Biochemist: The target is a phage protein with this sequence: MKIEGLKIGQTVFVKGIITDIEKDEILDLEIHTSENNFYVNSSDVYASPIQQKIEVPQCVIDWVDDSRERDYEFDEWFDPDNHPLEVYKWLNCKNKRQADINALALVTLIVNGPDAVTVQKEKLYTVEIPNPNRNSKGCAKFRLEKLGDKVYLVKRKSKDVYQNKDSQKLTEQEIRKDFDWAWQQGFAEEVTE

The starting minibinder is: QLKIEDFTRMIISTMFALKEDPTEDGKRLAIETLERIKEEAEKQGYFTVAEVSQNLIQQIEAQ

Structural biologist: Every structure and binding outcome here is predicted rather than measured.

Biochemist: Binder Glu51, in helix 3, rests against target Asn112. What would you expect from E51Q?

Structural biologist: Expect stronger binding, probably, so this becomes the working design. Glutamine removes the charge but only grazes Asn112, and the contacts don't explain the gain.

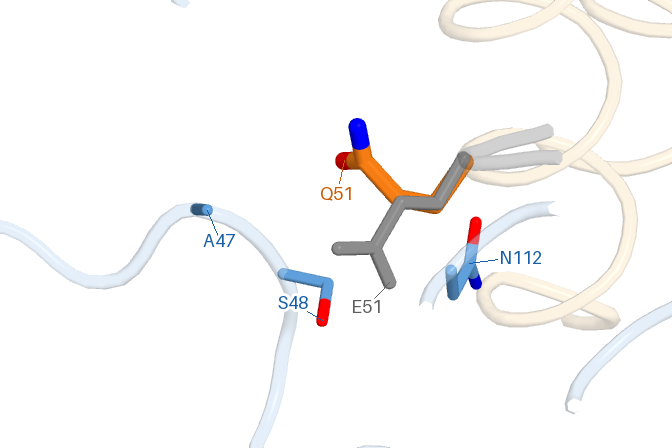
E51Q near target Asn112, with the old side chain gray, the new one orange and target residues blue. Dashes in these pictures mark polar contacts in a single prediction; the text follows the consensus of the predictions, so the two can differ.

Biochemist: What do T8S, K43R and Q58R do to affinity? Binder Thr8, in helix 1, packs against target Ala103 and Leu104, while the other two make no steady contact.

Structural biologist: They raise predicted affinity, and all three carry forward. Ser8 hydrogen-bonds to the target backbone at Asp100 and Leu104, and neither arginine engages. The smaller side chain may let the helix settle closer, though its effect isn't isolated.

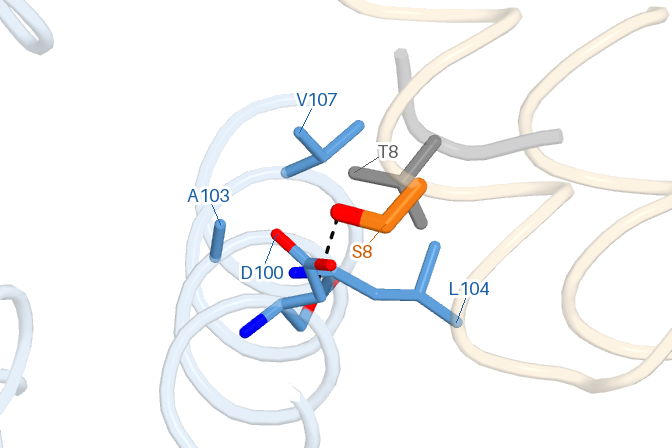
T8S beside target Asp100, Ala103 and Leu104.

Biochemist: Binder Ile4 touches target Ile101 and Leu104, binder Thr48 hydrogen-bonds to target Gln51, and binder Val49 touches Leu104. What happens with I4L, T48Q and V49T?

Structural biologist: Binding likely stays put, so the working design stands. Gln48 reaches target Ile54, Asn112 and Ala116, but Leu4 keeps only Leu104, which Thr49 scarcely meets. Gains and losses may cancel.

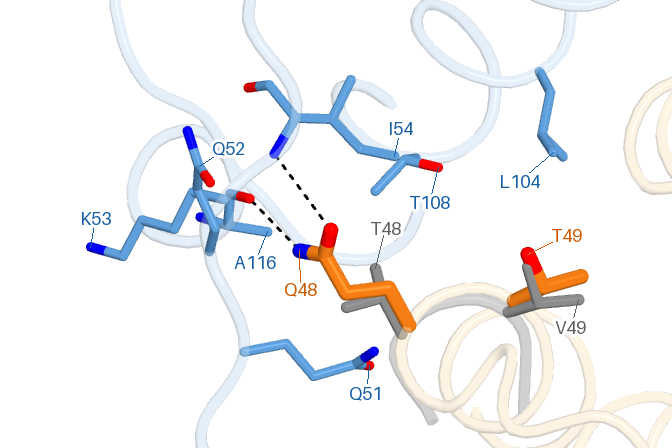
T48Q and V49T near target Gln51, Ile54, Leu104 and Ala116.

Biochemist: Do R9K, K19E and F47Y reduce affinity? Binder Arg9 forms a salt bridge with target Asp100, and binder Lys19 with Glu73 and Asp75. Binder Phe47 contacts target Pro49 and Gln51.

Structural biologist: Yes, predicted affinity falls sharply, and they are dropped. Lys9 keeps its bridge and Tyr47 shifts to target Ser48. Glu19 now faces the like charge of Asp75, making repulsion the likeliest cause.

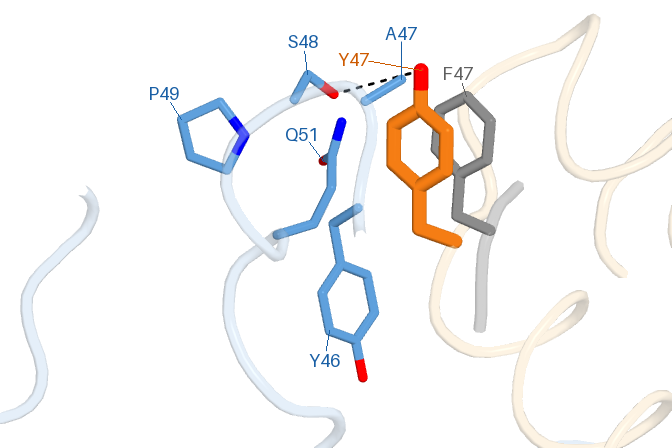
F47Y beside target Ser48, Pro49 and Gln51.

Biochemist: What would you expect from just I4L and T48Q, again replacing the residues that contact target Ile101, Leu104 and Gln51?

Structural biologist: Expect stronger binding, and this becomes the working design. Leu4 holds both Ile101 and Leu104. The longer Gln48 reaches the target's Ala116 backbone, while its own backbone hydrogen-bonds to target Gln51. Only V49T separates this from the earlier trio, so a polar threonine beside Leu104 probably erased the gain there.

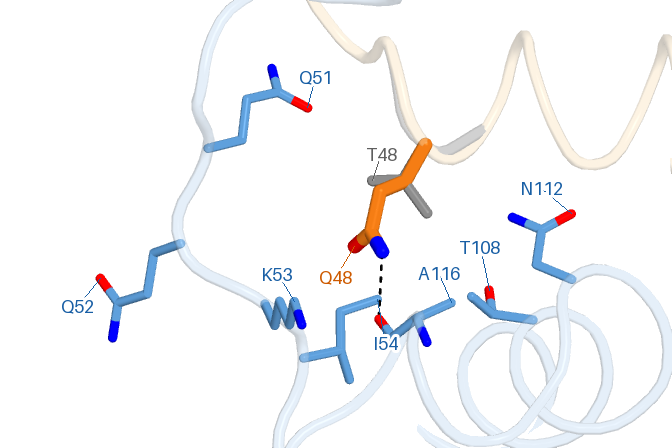
T48Q near target Gln51, Asn112 and Ala116.

Biochemist: Binder Ile12 sits against target Phe74, Phe78, Ala103 and Val107. What does I12R do to affinity?

Structural biologist: It leaves predicted affinity about level and isn't kept. Arginine's hydrocarbon stem still covers both rings and Ala103, while its tip pairs with Asp100. That salt bridge may offset losing Val107.

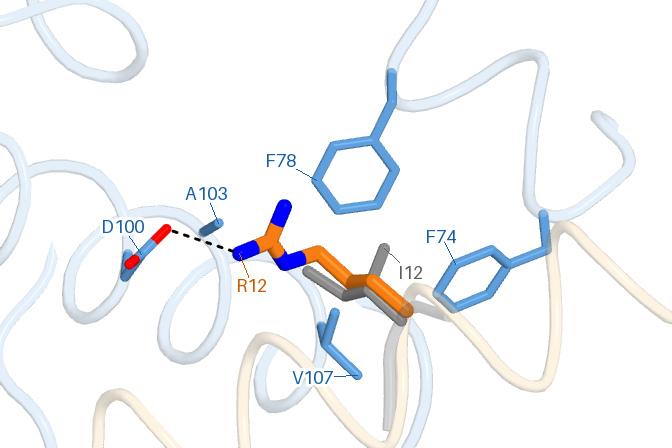
I12R among target Phe74, Phe78, Asp100 and Ala103.

Biochemist: What happens with L4M and I12L? Binder Leu4 touches target Ile101 and Leu104, and Ile12 fills that same hydrophobic patch.

Structural biologist: Binding likely holds steady, and neither is adopted. Met4 trades Ile101 for target Ile54, and Leu12 retains only the phenylalanines. Both sites seem to tolerate some variation in shape.

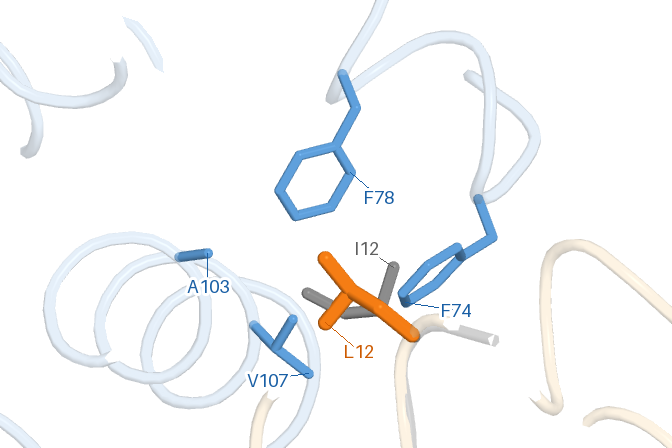
I12L facing target Phe74, Phe78, Ala103 and Val107.

Biochemist: Binder Gln51 lies against target Asn112. Does Q51L reduce affinity?

Structural biologist: No, modelled affinity seems steady, and glutamine stays. Leucine rests on Asn112 too, suggesting this contact doesn't need an amide.

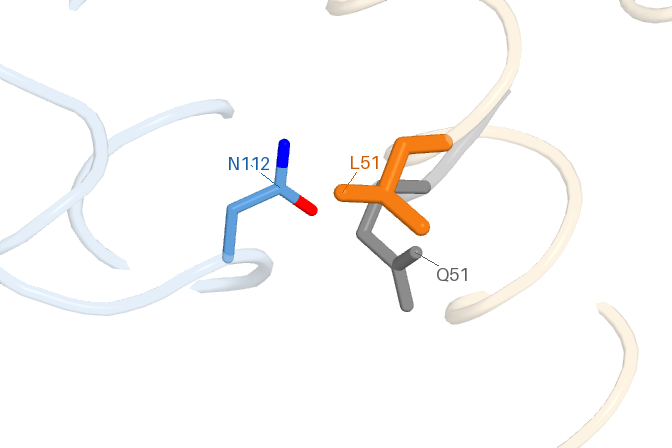
Q51L beside target Asn112.

Biochemist: Binder Leu56, in helix 3, touches target Phe74 and Val111. What would you expect from L56F?

Structural biologist: Expect roughly unchanged binding, so we keep leucine. The ring preserves those contacts and adds Val107, but leucine apparently covers this nonpolar surface well enough.

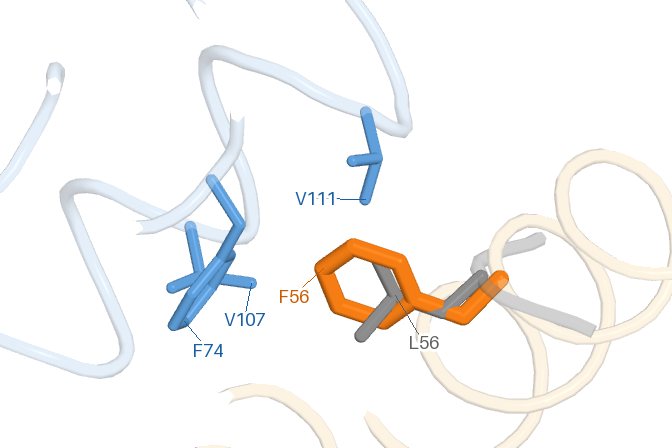
L56F against target Phe74, Val107 and Val111.

Biochemist: What do F16M, E42Q and L56Y do to affinity? Binder Phe16 meets target Phe74, Asp75 and Phe78, binder Leu56 meets Phe74 and Val111, and binder Glu42 has no steady partner.

Structural biologist: They greatly reduce predicted affinity and are discarded. No reliable bound arrangement emerges, so I can't describe new contacts. Losing the ring at 16 or placing a hydroxyl against nonpolar surface at 56 could be responsible.

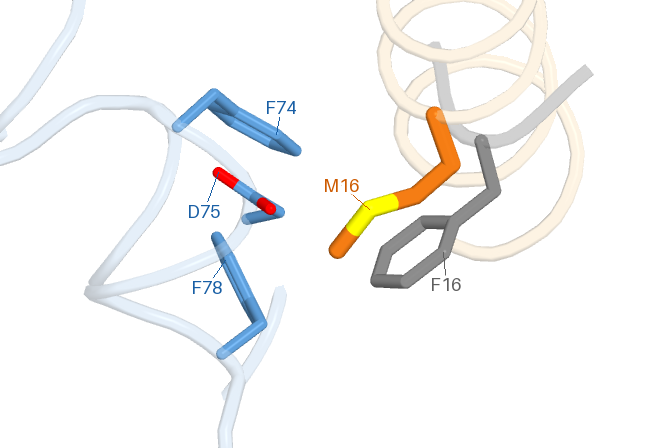
F16M near target Phe74, Asp75 and Phe78.

Biochemist: Binder Leu4 touches target Ile101 and Leu104. Binder Glu5 forms a salt bridge with target Arg97 and touches Asp100. What happens with L4M and E5L?

Structural biologist: Binding likely drops steeply, so the working design stands. Met4 preserves its contacts, but Leu5 touches only Asp100. Since L4M was tolerated alongside I12L, the lost Arg97 bridge is the stronger suspect.

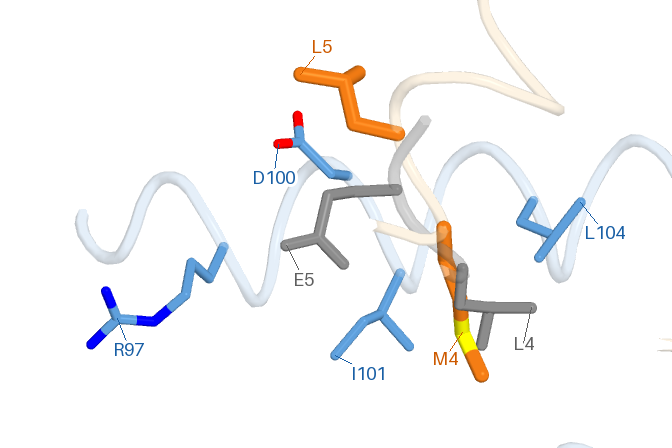
E5L and L4M beside target Arg97, Asp100, Ile101 and Leu104.

Biochemist: Do F47Y and Q51E reduce affinity? Binder Phe47 lies on target Pro49 and Gln51, and the binder's own Gln51 on target Asn112.

Structural biologist: No, predicted affinity seems steady, and neither carries forward. Both preserve their packing, although Tyr47 loses a backbone hydrogen bond. Tyrosine's tolerance here supports suspecting K19E earlier. Glutamate's return suggests that the benefit of binder Gln51 depends on context.

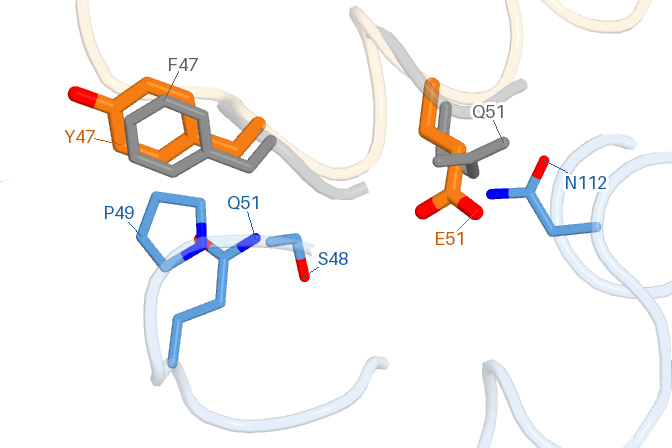
F47Y and Q51E near target Pro49, Gln51 and Asn112.

Biochemist: What would you expect from E5L, I12Y and E42L? Binder Glu5 pairs with target Arg97, binder Ile12 occupies the Phe74 and Phe78 patch, and binder Glu42 makes no lasting contact.

Structural biologist: Expect much weaker binding, so these are dropped. The complex is too uncertain to read contacts from. Losing Glu5 may suffice, though a rigid tyrosine could also crowd the patch.

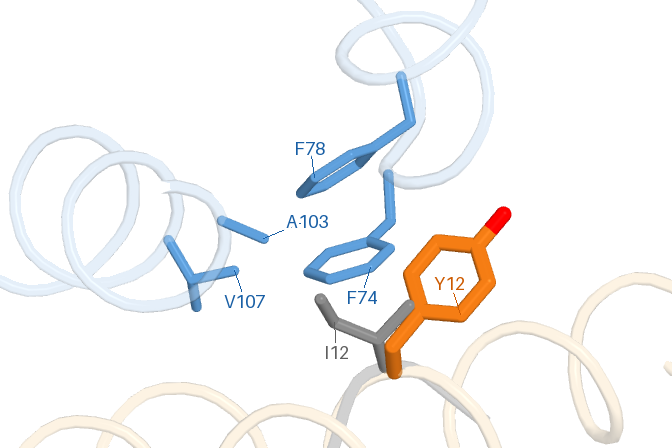
I12Y laid onto the earlier design's pose, near target Phe74, Phe78, Ala103 and Val107.

Biochemist: Binder Met15 touches target Phe74, binder Gln48 hydrogen-bonds to target Gln51 and Ala116, and binder Gln51 meets Asn112. What do M15L, Q48E and Q51E do to affinity?

Structural biologist: They cut predicted affinity heavily and aren't kept. Leu15 and Glu51 retain their partners, but Glu48 loses its hydrogen bonds and rests on target Thr108. Unlike glutamine, charged glutamate cannot donate to a backbone carbonyl, which may matter. Binder Ile12, Phe16 and Lys19 also lose contacts, so M15L could share the blame.

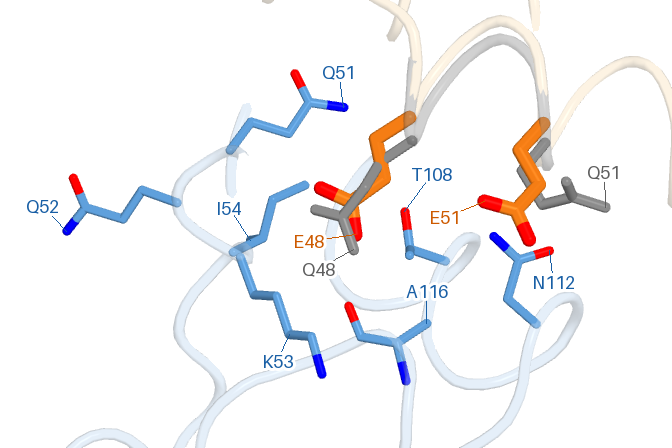
Q48E and Q51E near target Gln51, Thr108, Asn112 and Ala116.

Biochemist: What happens with E5R and K19R? Binder Glu5 pairs with target Arg97, while binder Lys19 pairs with Glu73 and touches Asp75.

Structural biologist: Binding likely falls a long way, and both are dropped. The prediction finds no convincing placement. K19R preserves charge, whereas E5R would put a positive charge beside Arg97, so I suspect the reversal.

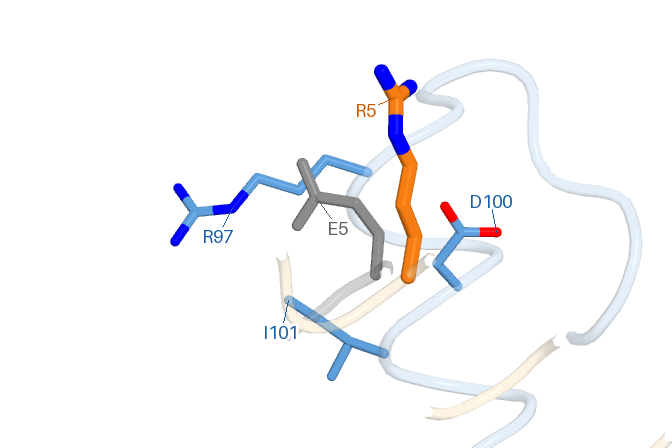
E5R near target Arg97, Asp100 and Ile101.

Biochemist: Do I11M, F16A and E42K reduce affinity? Binder Ile11 grazes target Leu104 and Val107, binder Phe16 covers Phe74, Asp75 and Phe78, and binder Glu42 has no steady contact.

Structural biologist: Yes, predicted affinity decreases, and the working design stands. Met11 remains marginal, and neither Ala16 nor Lys42 engages the target. Lost aromatic packing is the most plausible reason, although it isn't isolated.

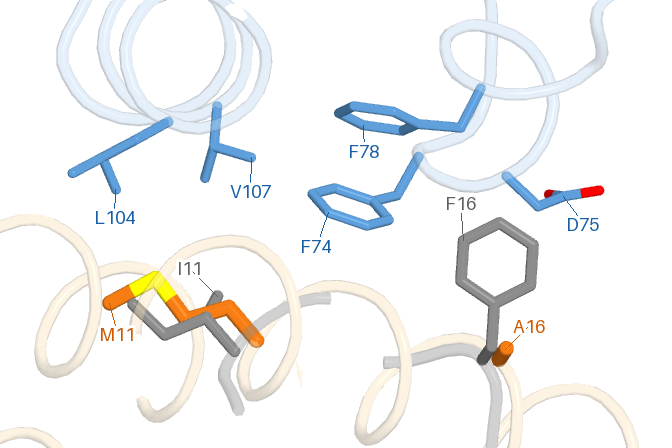
F16A and I11M near target Phe74, Asp75, Phe78, Leu104 and Val107.

Biochemist: Which design comes out best?

Structural biologist: The one combining I4L, T8S, K43R, T48Q, E51Q and Q58R. It is predicted to bind far better than the start, with a confidently modelled interface: QLKLEDFSRMIISTMFALKEDPTEDGKRLAIETLERIKEEAERQGYFQVAQVSQNLIRQIEAQ

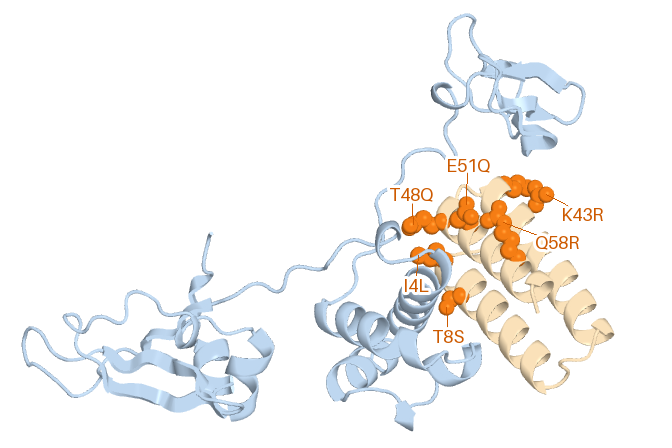
The final complex, with the target pale blue, the binder pale orange and side chains that differ from the start as orange spheres.

Biochemist: What does this target want from a binder?

Structural biologist: The predictions favor a hydrophobic center flanked by matched charges, with helices 1 and 3 carrying the interface. Binder Ile12, Met15, Phe16 and Leu56 gather around target Phe74, binder Leu4 covers Ile101 and Leu104, and binder Val52 meets Thr108 and Val111.

Around that center, they favor an acid at binder position 5 for target Arg97, and bases at 9 and 19 for Asp100 and Glu73. A small hydrogen-bonding side chain suits 8, an aromatic ring suits 47, and a neutral amide suits 48. Positions 4, 12, 51 and 56 accept some variation, without predicted gain.

They argue against removing the acid at 5, adding one at 19 or 48, losing the ring at 16, or making 49 polar. Most of those warnings are inferred from combined substitutions, so their individual costs remain uncertain.